User: What is the target?

Expert: It is a modified peptide from Lysobacter, possibly just one domain of it. The binder is an 85-residue minibinder.

User: Here are the sequences.

Target: MANGKKGPKMDHKVVKRLLDGLSTDEGFRKKFQEDPAATLESIGYTAPTDDTEMAAGQCLTLQANQSLAPAEEIARDRDKIESLMSGIFGFIGTTGLTR

Starting binder: SEAELKKKVRKLFKQAIKALRKNVTKNSKKPKEEIFDDSIDIIEKYLDEIAKELQKEGMSKKDAQLVKLLMIIILIQFLFDLMNN

A model of the two together, with the target as the first chain:
């Protein structure tokens, strides 16, 4: 049975775009803090659309309302964050486990 | 070391996936809202452990929370795939 969405999920491109914006672009940072789901969609993440997935979107919004690190801290940790997420994508995400 | 951190994180993430699969299959007769709520607790447990490991290796608390957010997104999508299949 299909999982409903065929567009991009959280993947390495979205992670790179997010970290780039959060580490370099004050306007992007403000938008992310105000509406994380919309900001993620603007950089290529396709959010789920059914009722259970809408509740999950609200959960993501609550998590993102936590305090955001200064841009300099994100830039300092960027390579480590990307490396950790790359290891995750190799096992699950868009490489095959969800289908 | 960085290599050992990456290995620990992948192990914990795999354990989270395994626990989610077990929760959904064992409780398939329960209301989906209850399965979702229990699954969020599972996700938070494993991702809090990952965040602790990141901070032990020098990552700030706020950056560890950003990694947690990214992993929550992935695990929730995985959860939906499980609950809808």
């Amino acid at each position: 049975m299909a999982n409903g969405k065929k567009g991009p999920k959280m993947d390495h491109k979205v992670v790179k775009r997010l970290l780039d914006g959060l580490s370099t672009d004050e306007g992007f940072r403000k938008k992310f803090q105000e509406d994380p789901a919309a900001t993620l969609e603007s950089i290529g993440y396709t959010a789920p659309t059914d009722d259970t997935e809408m509740a999950a979107g609200q959960c993501l919004t609550l998590q993102a309302n936590q305090s955001l690190a200064p841009a300099e801290e994100i830039a300092r940790d960027r390579d480590k964050i990307e490396s950790l997420m790359s290891g995750i994508f190799g096992f699950i995400g868009t490489t095959g486990l969800t289908r | 070391s960085e290599a050992e951190l990456k290995k620990k994180v992948r192990k914990l993430f795999k354990q989270a996936i395994k626990a989610l699969r077990k929760n959904v299959t064992k409780n398939s007769k329960k209301p989906k809202e209850e399965i979702f709520d229990d699954s969020i607790d599972i996700i938070e447990k494993y991702l809090d452990e990952i965040a602790k490991e990141l901070q032990k290796e020098g990552m700030s608390k706020k950056d560890a929370q950003l990694v947690k957010l990214l992993m929550i997104i992935i695990l929730i999508q995985f959860l939906f795939d499980l609950m809808n299949n």

What is the site like?

Expert: It is mostly helical, with hydrophobic target residues such as F32, I81, M85 and I88, and charged ones including K9, E73 and D77. The binder meets it mainly through its third helix, with help from its first. Every structure and binding outcome here is a prediction, and none is measured.

User: Each step changes the running best, beginning with the starting binder. What does M59K do?

Expert: Binder M59, in the loop before the third helix, rests against target D77 and K80. With lysine, the design is expected to be a much weaker binder and is dropped. No reliable bound arrangement emerges, so repulsion from target K80 is only a possible explanation.

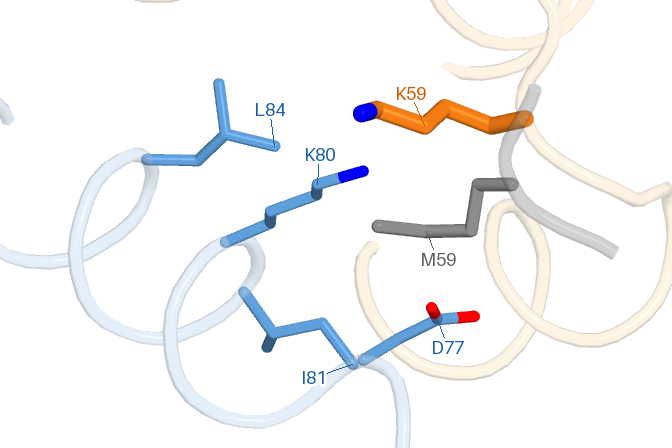
M59K is shown near target D77, K80, I81 and L84, with the old side chain gray, the new one orange and target residues blue. Only one of the repeated predictions is pictured each time, with dashes for its possible hydrogen bonds; only those that persist from model to model count as bonds in the text.

User: What about D63K, F78Y and N85H together?

Expert: Binder D63, in the third helix, touches target I74 and D77, its negative charge close to both E73 and D77. Binder F78 and the terminal N85 have no steady contacts. The prediction is a weaker binder, so the start remains the running best. K63 forms a salt bridge with target D77 but approaches the positive R76 and leaves I74. Y78 grazes target L97, and H85 finds no partner. The new repulsion may offset the salt bridge, though no single change can be blamed.

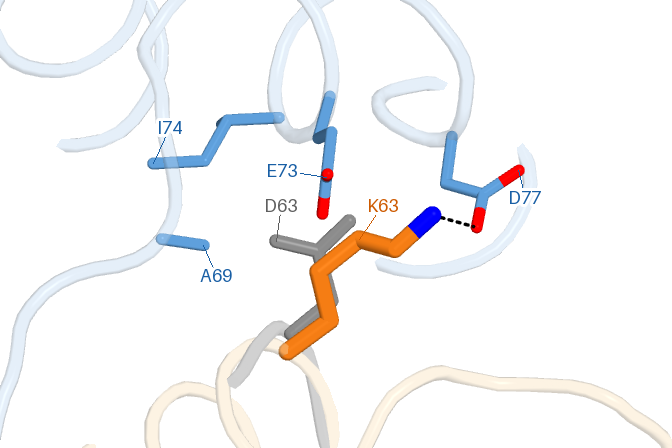
D63K is shown with target A69, E73, I74 and D77.

User: And D63N alone?

Expert: This replaces the same aspartate beside target E73 and D77. A stronger binder is expected, and it becomes the running best. N63 hydrogen-bonds to target D77 and the backbone of E73, and fits against I74 and I81. Asparagine is about the size of aspartate but is neutral and donates hydrogen bonds, which probably turns repulsive neighbours into partners.

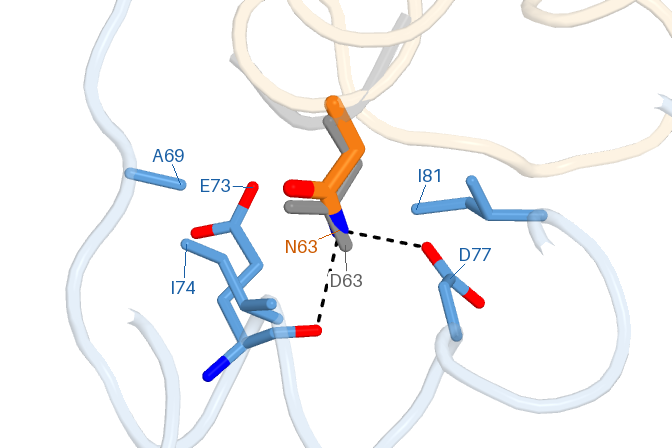
D63N is shown with target E73, I74, D77 and I81.

User: How do E57P, L70V and F78Y fare?

Expert: Binder E57, in the second helix, brushes target K80. Binder L70, in the third, lies against target M10 and M85, while F78 has no lasting partner. This is expected to be a weaker binder and is set aside. P57 loses its contact, V70 keeps both methionines, and Y78 meets target L97. Proline may disturb its helix, or valine may fill the space less well, but the contacts do not settle it.

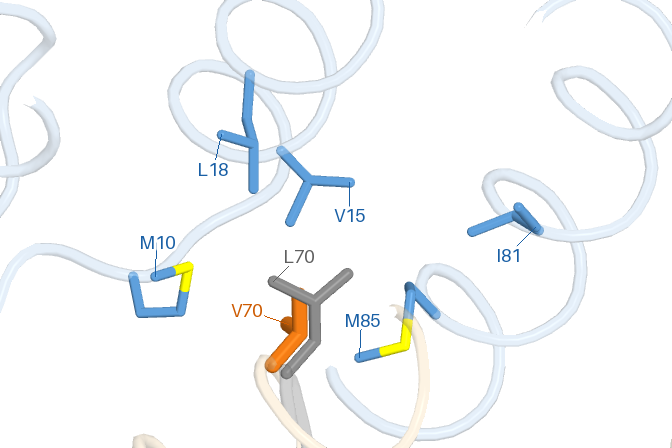
L70V is shown with target M10, V15, L18 and M85.

User: What happens with K62Y, L70N and F80R?

Expert: All are in the third helix. Binder K62 touches target S67 and A69, L70 touches M10 and M85, and F80 touches D50. The trio is expected to make a much weaker binder and is discarded. The predicted complex is too uncertain to show contacts. A polar asparagine among methionines is a plausible cost, though either other change could contribute.

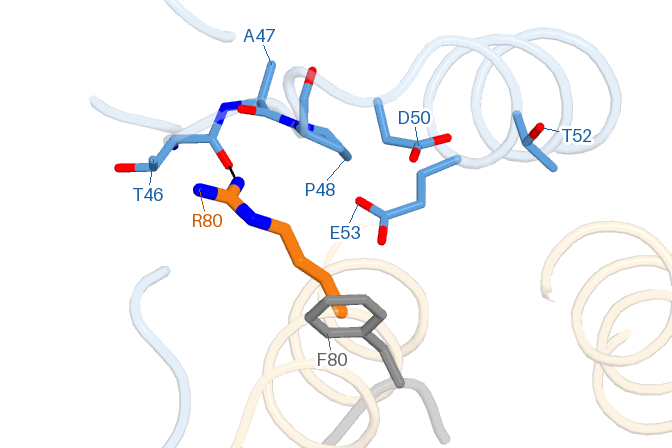
F80R is shown with target P48, D50, T52 and E53.

User: What does F78L do?

Expert: Binder F78, late in the third helix, makes no steady target contact. Predicted binding is about the same with leucine, so the running best stands. L78 reaches target L97, a contact that apparently adds little.

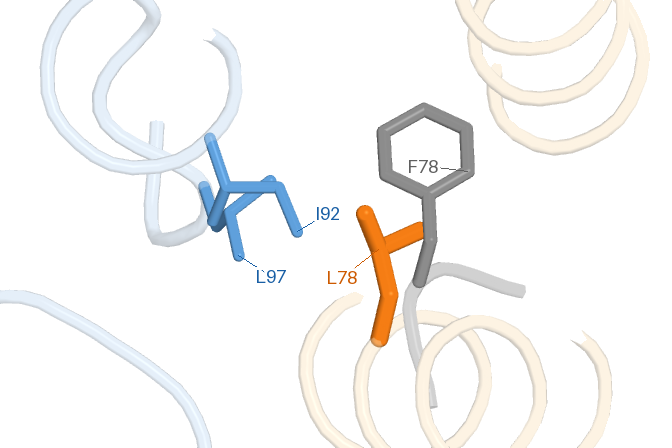
F78L is shown with target I92 and L97.

User: And Q77N?

Expert: Binder Q77, in the third helix, leans on target K9. The design is expected to be neither a stronger nor a weaker binder, and Q77 stays. The shorter asparagine only skims target K9, Y45 and P48, which suggests that glutamine's contact contributes little.

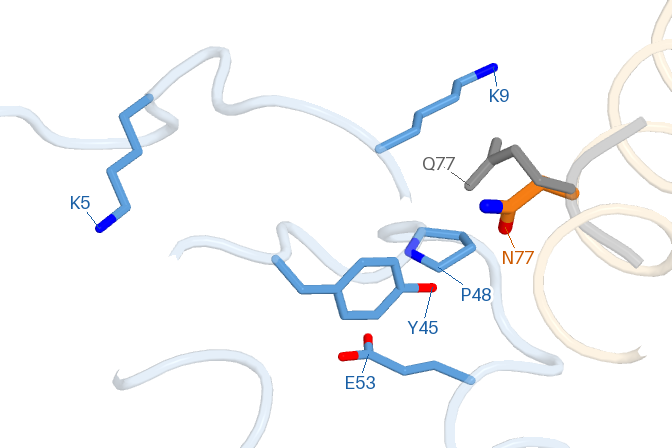
Q77N is shown with target K9, Y45 and P48.

User: What about F80M?

Expert: In the running best, binder F80 sits against target D50. An equally strong binder is expected, and the change is not kept. M80 settles against target P48 instead, so this loop seems not to require an aromatic ring.

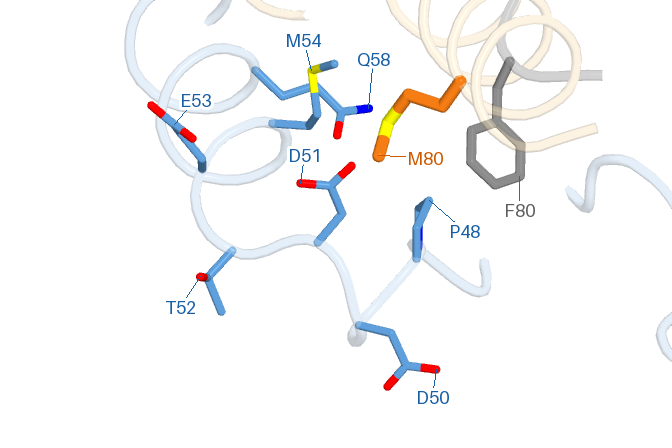
F80M is shown with target P48, D50 and T52.

User: What comes of N63P?

Expert: Binder N63 hydrogen-bonds to target D77 and the E73 backbone, and touches I74 and I81. Proline is expected to give a weaker binder, so asparagine stays. P63 touches target A69 and E73, but both hydrogen bonds vanish, as does the one from binder S60 to target E73. Proline cannot donate hydrogen bonds, which likely explains the loss.

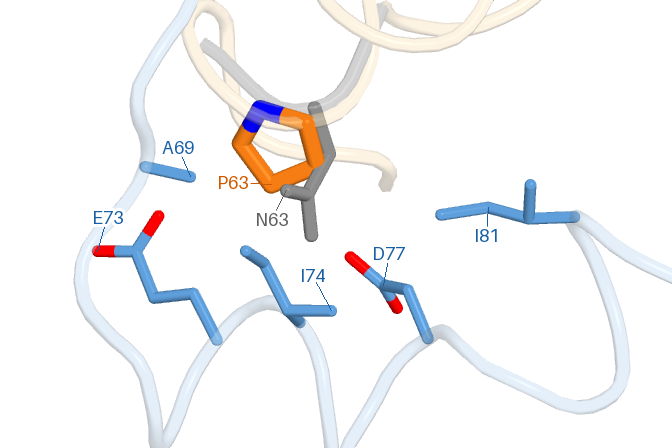
N63P is shown with target A69, E73 and D77.

User: How about E2T, K6T and L66F?

Expert: In the first helix, binder E2 brushes target K80 and K6 hydrogen-bonds to target S83. In the third, L66 contacts target L22. The expected result is a weaker binder, and none is kept. T2 has no partner, and T6 only grazes target S83 and L84. F66 spreads across target L18, L19, L22 and I81. The lost hydrogen bond or crowding by the ring could each outweigh that extra contact.

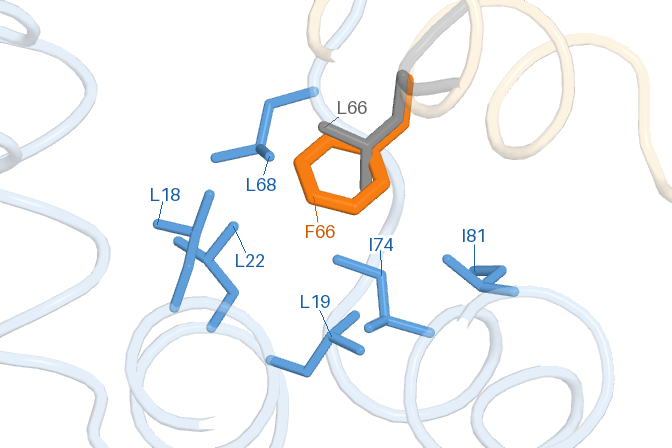
L66F is shown with target L18, L19, L22 and I81.

User: What about E2N, F36Y and F78M?

Expert: Binder E2 lightly touches target K80, while F36, in the second helix, and F78 lack steady contacts. Expected binding is essentially unchanged, as is the running best. N2 still brushes target K80, Y36 meets D51 and hydrogen-bonds to T52, and M78 reaches I92 and L97. Binder Q77 loses target K9, however, so gains and losses may cancel.

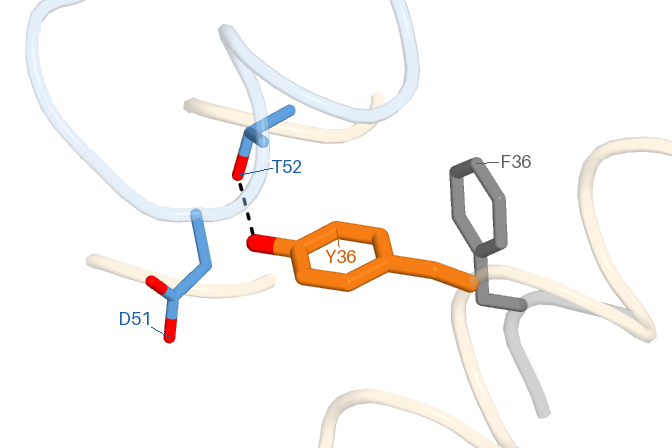
F36Y is shown with target D51 and T52.

User: What do L69Y, I72R and Q77E do?

Expert: Along the third helix, binder L69 contacts target F32 and L60, I72 grazes target Q63, and Q77 rests on target K9. This design is expected to be a stronger binder, and all three join N63 in the running best. Y69 keeps its partners and adds target L40. R72 lies against target C59, as binder I76 now does. E77 touches target K9 and hydrogen-bonds to Y45 and the M10 backbone. The larger ring may fill its hydrophobic patch better, and glutamate suits hydrogen-bond donors beside a lysine, but the credit belongs to the set.

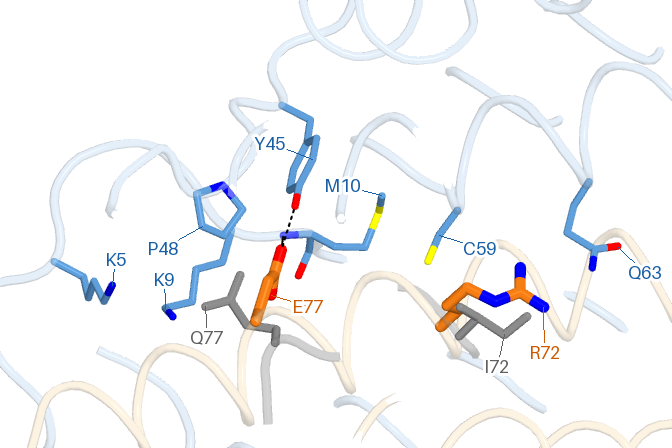
Q77E and I72R are shown with target K9, M10, Y45, C59 and Q63.

User: What about E57D, Q65G and L70M?

Expert: Binder E57 skims target K80, Q65 in the third helix has no steady partner, and L70 now contacts target M85. The prediction is a binder of similar strength, so none carries forward. D57 forms a salt bridge with target K80, the G65 backbone hydrogen-bonds to target Q66, and M70 adds V15 and L18. Binder D81 loses its salt bridge to target K9, perhaps offsetting these gains.

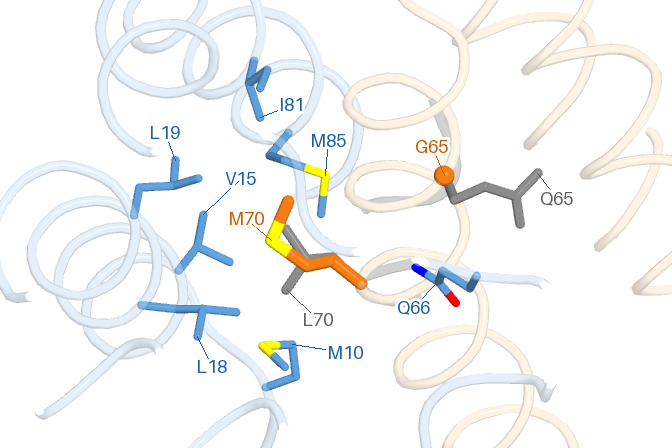
L70M and Q65G are shown with target V15, L18, Q66 and M85.

User: And E33Q, K62E and L70M?

Expert: Binder E33, in the second helix, has no steady contact, K62 touches target A69, and L70 touches target M85. No real shift in binding is expected, and the running best holds. Q33 remains unpartnered. E62 adds target S67 and L68 but nears the like-charged E73. M70 again reaches target V15 and L18, and binder D81 again loses its salt bridge. Methionine seems tolerated, without evident benefit.

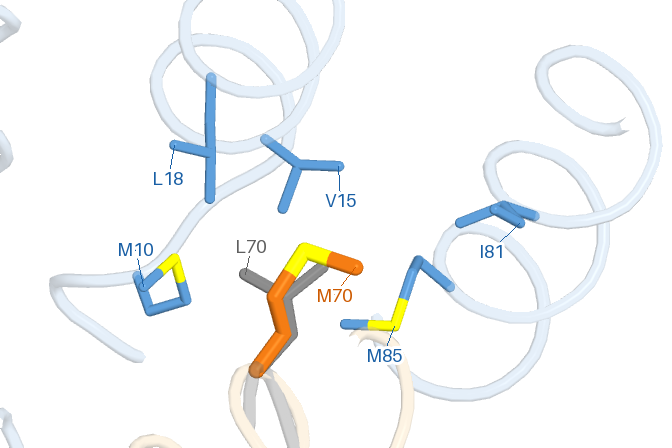
L70M is shown with target V15, L18 and M85.

User: What does E33Q do by itself?

Expert: Binder E33 has no regular target partner. The design is expected to bind about as well, and E33 stays. Glutamine finds no partner either, so this charge probably matters little to the interface.

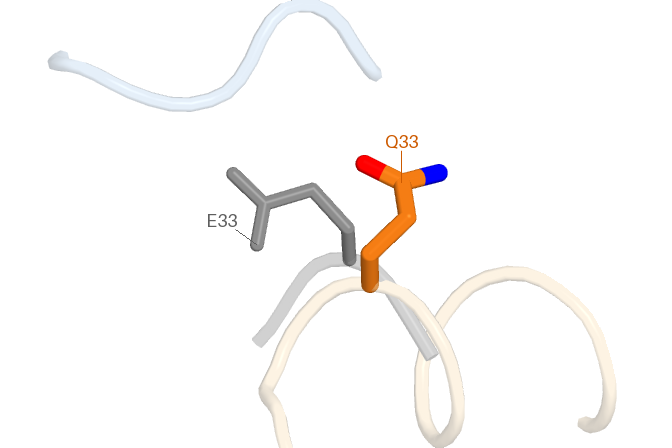
E33Q is shown with no target residue close enough to draw.

User: What about R10T, F36Y and K62R?

Expert: Binder R10, in the first helix, lies against target F91, F36 now touches target A55, and K62 touches A69. A comparable binder is expected, so these are not adopted. T10 leaves target F91 and only brushes G87 and I88, while Y36 keeps A55. R62 adds target P70 and a salt bridge with E73. That gain may be balanced by losing F91 and the contact between binder N63 and target I74.

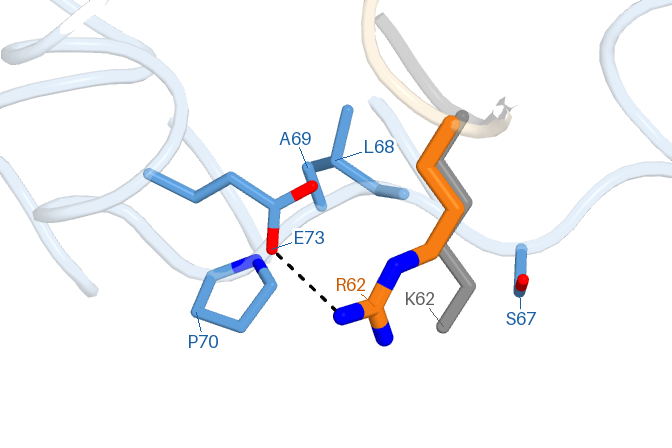
K62R is shown with target A69, P70 and E73.

User: Which design is best overall?

Expert: The one carrying D63N, L69Y, I72R and Q77E. It is expected to be a much stronger binder than the start, and its interface is predicted with confidence.

Final binder: SEAELKKKVRKLFKQAIKALRKNVTKNSKKPKEEIFDDSIDIIEKYLDEIAKELQKEGMSKKNAQLVKYLMRIILIEFLFDLMNN

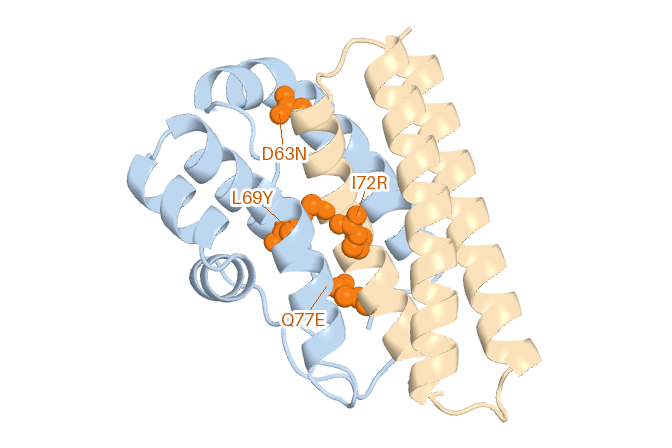
The whole final complex is shown with the target pale blue, the binder pale orange and side chains that differ from the start as orange spheres.

User: What does this target want from a binder?

Expert: The predictions favor a hydrophobic face on the third helix. Binder L66, V67, L70, M71, I73 and I74 cover target L22, I81, M85, I88, M10 and F89, while V9 and F13 in the first helix cover target L84 and I92.

Around that face, they most clearly favor a neutral hydrogen-bond donor at binder position 63, beside target E73 and D77. As a set, they also favor tyrosine at 69 against target F32, L40 and L60, arginine at 72 along C59, and glutamate at 77 facing Y45 and the M10 backbone.

They argue against lysine at binder position 59 and aspartate or proline at 63. Less certainly, since these come in groups, they discourage lysine at 63, valine or asparagine at 70, tyrosine at 78, and threonine at 6 alongside phenylalanine at 66. Extra contacts at binder positions 36 and 78 bring no predicted gain.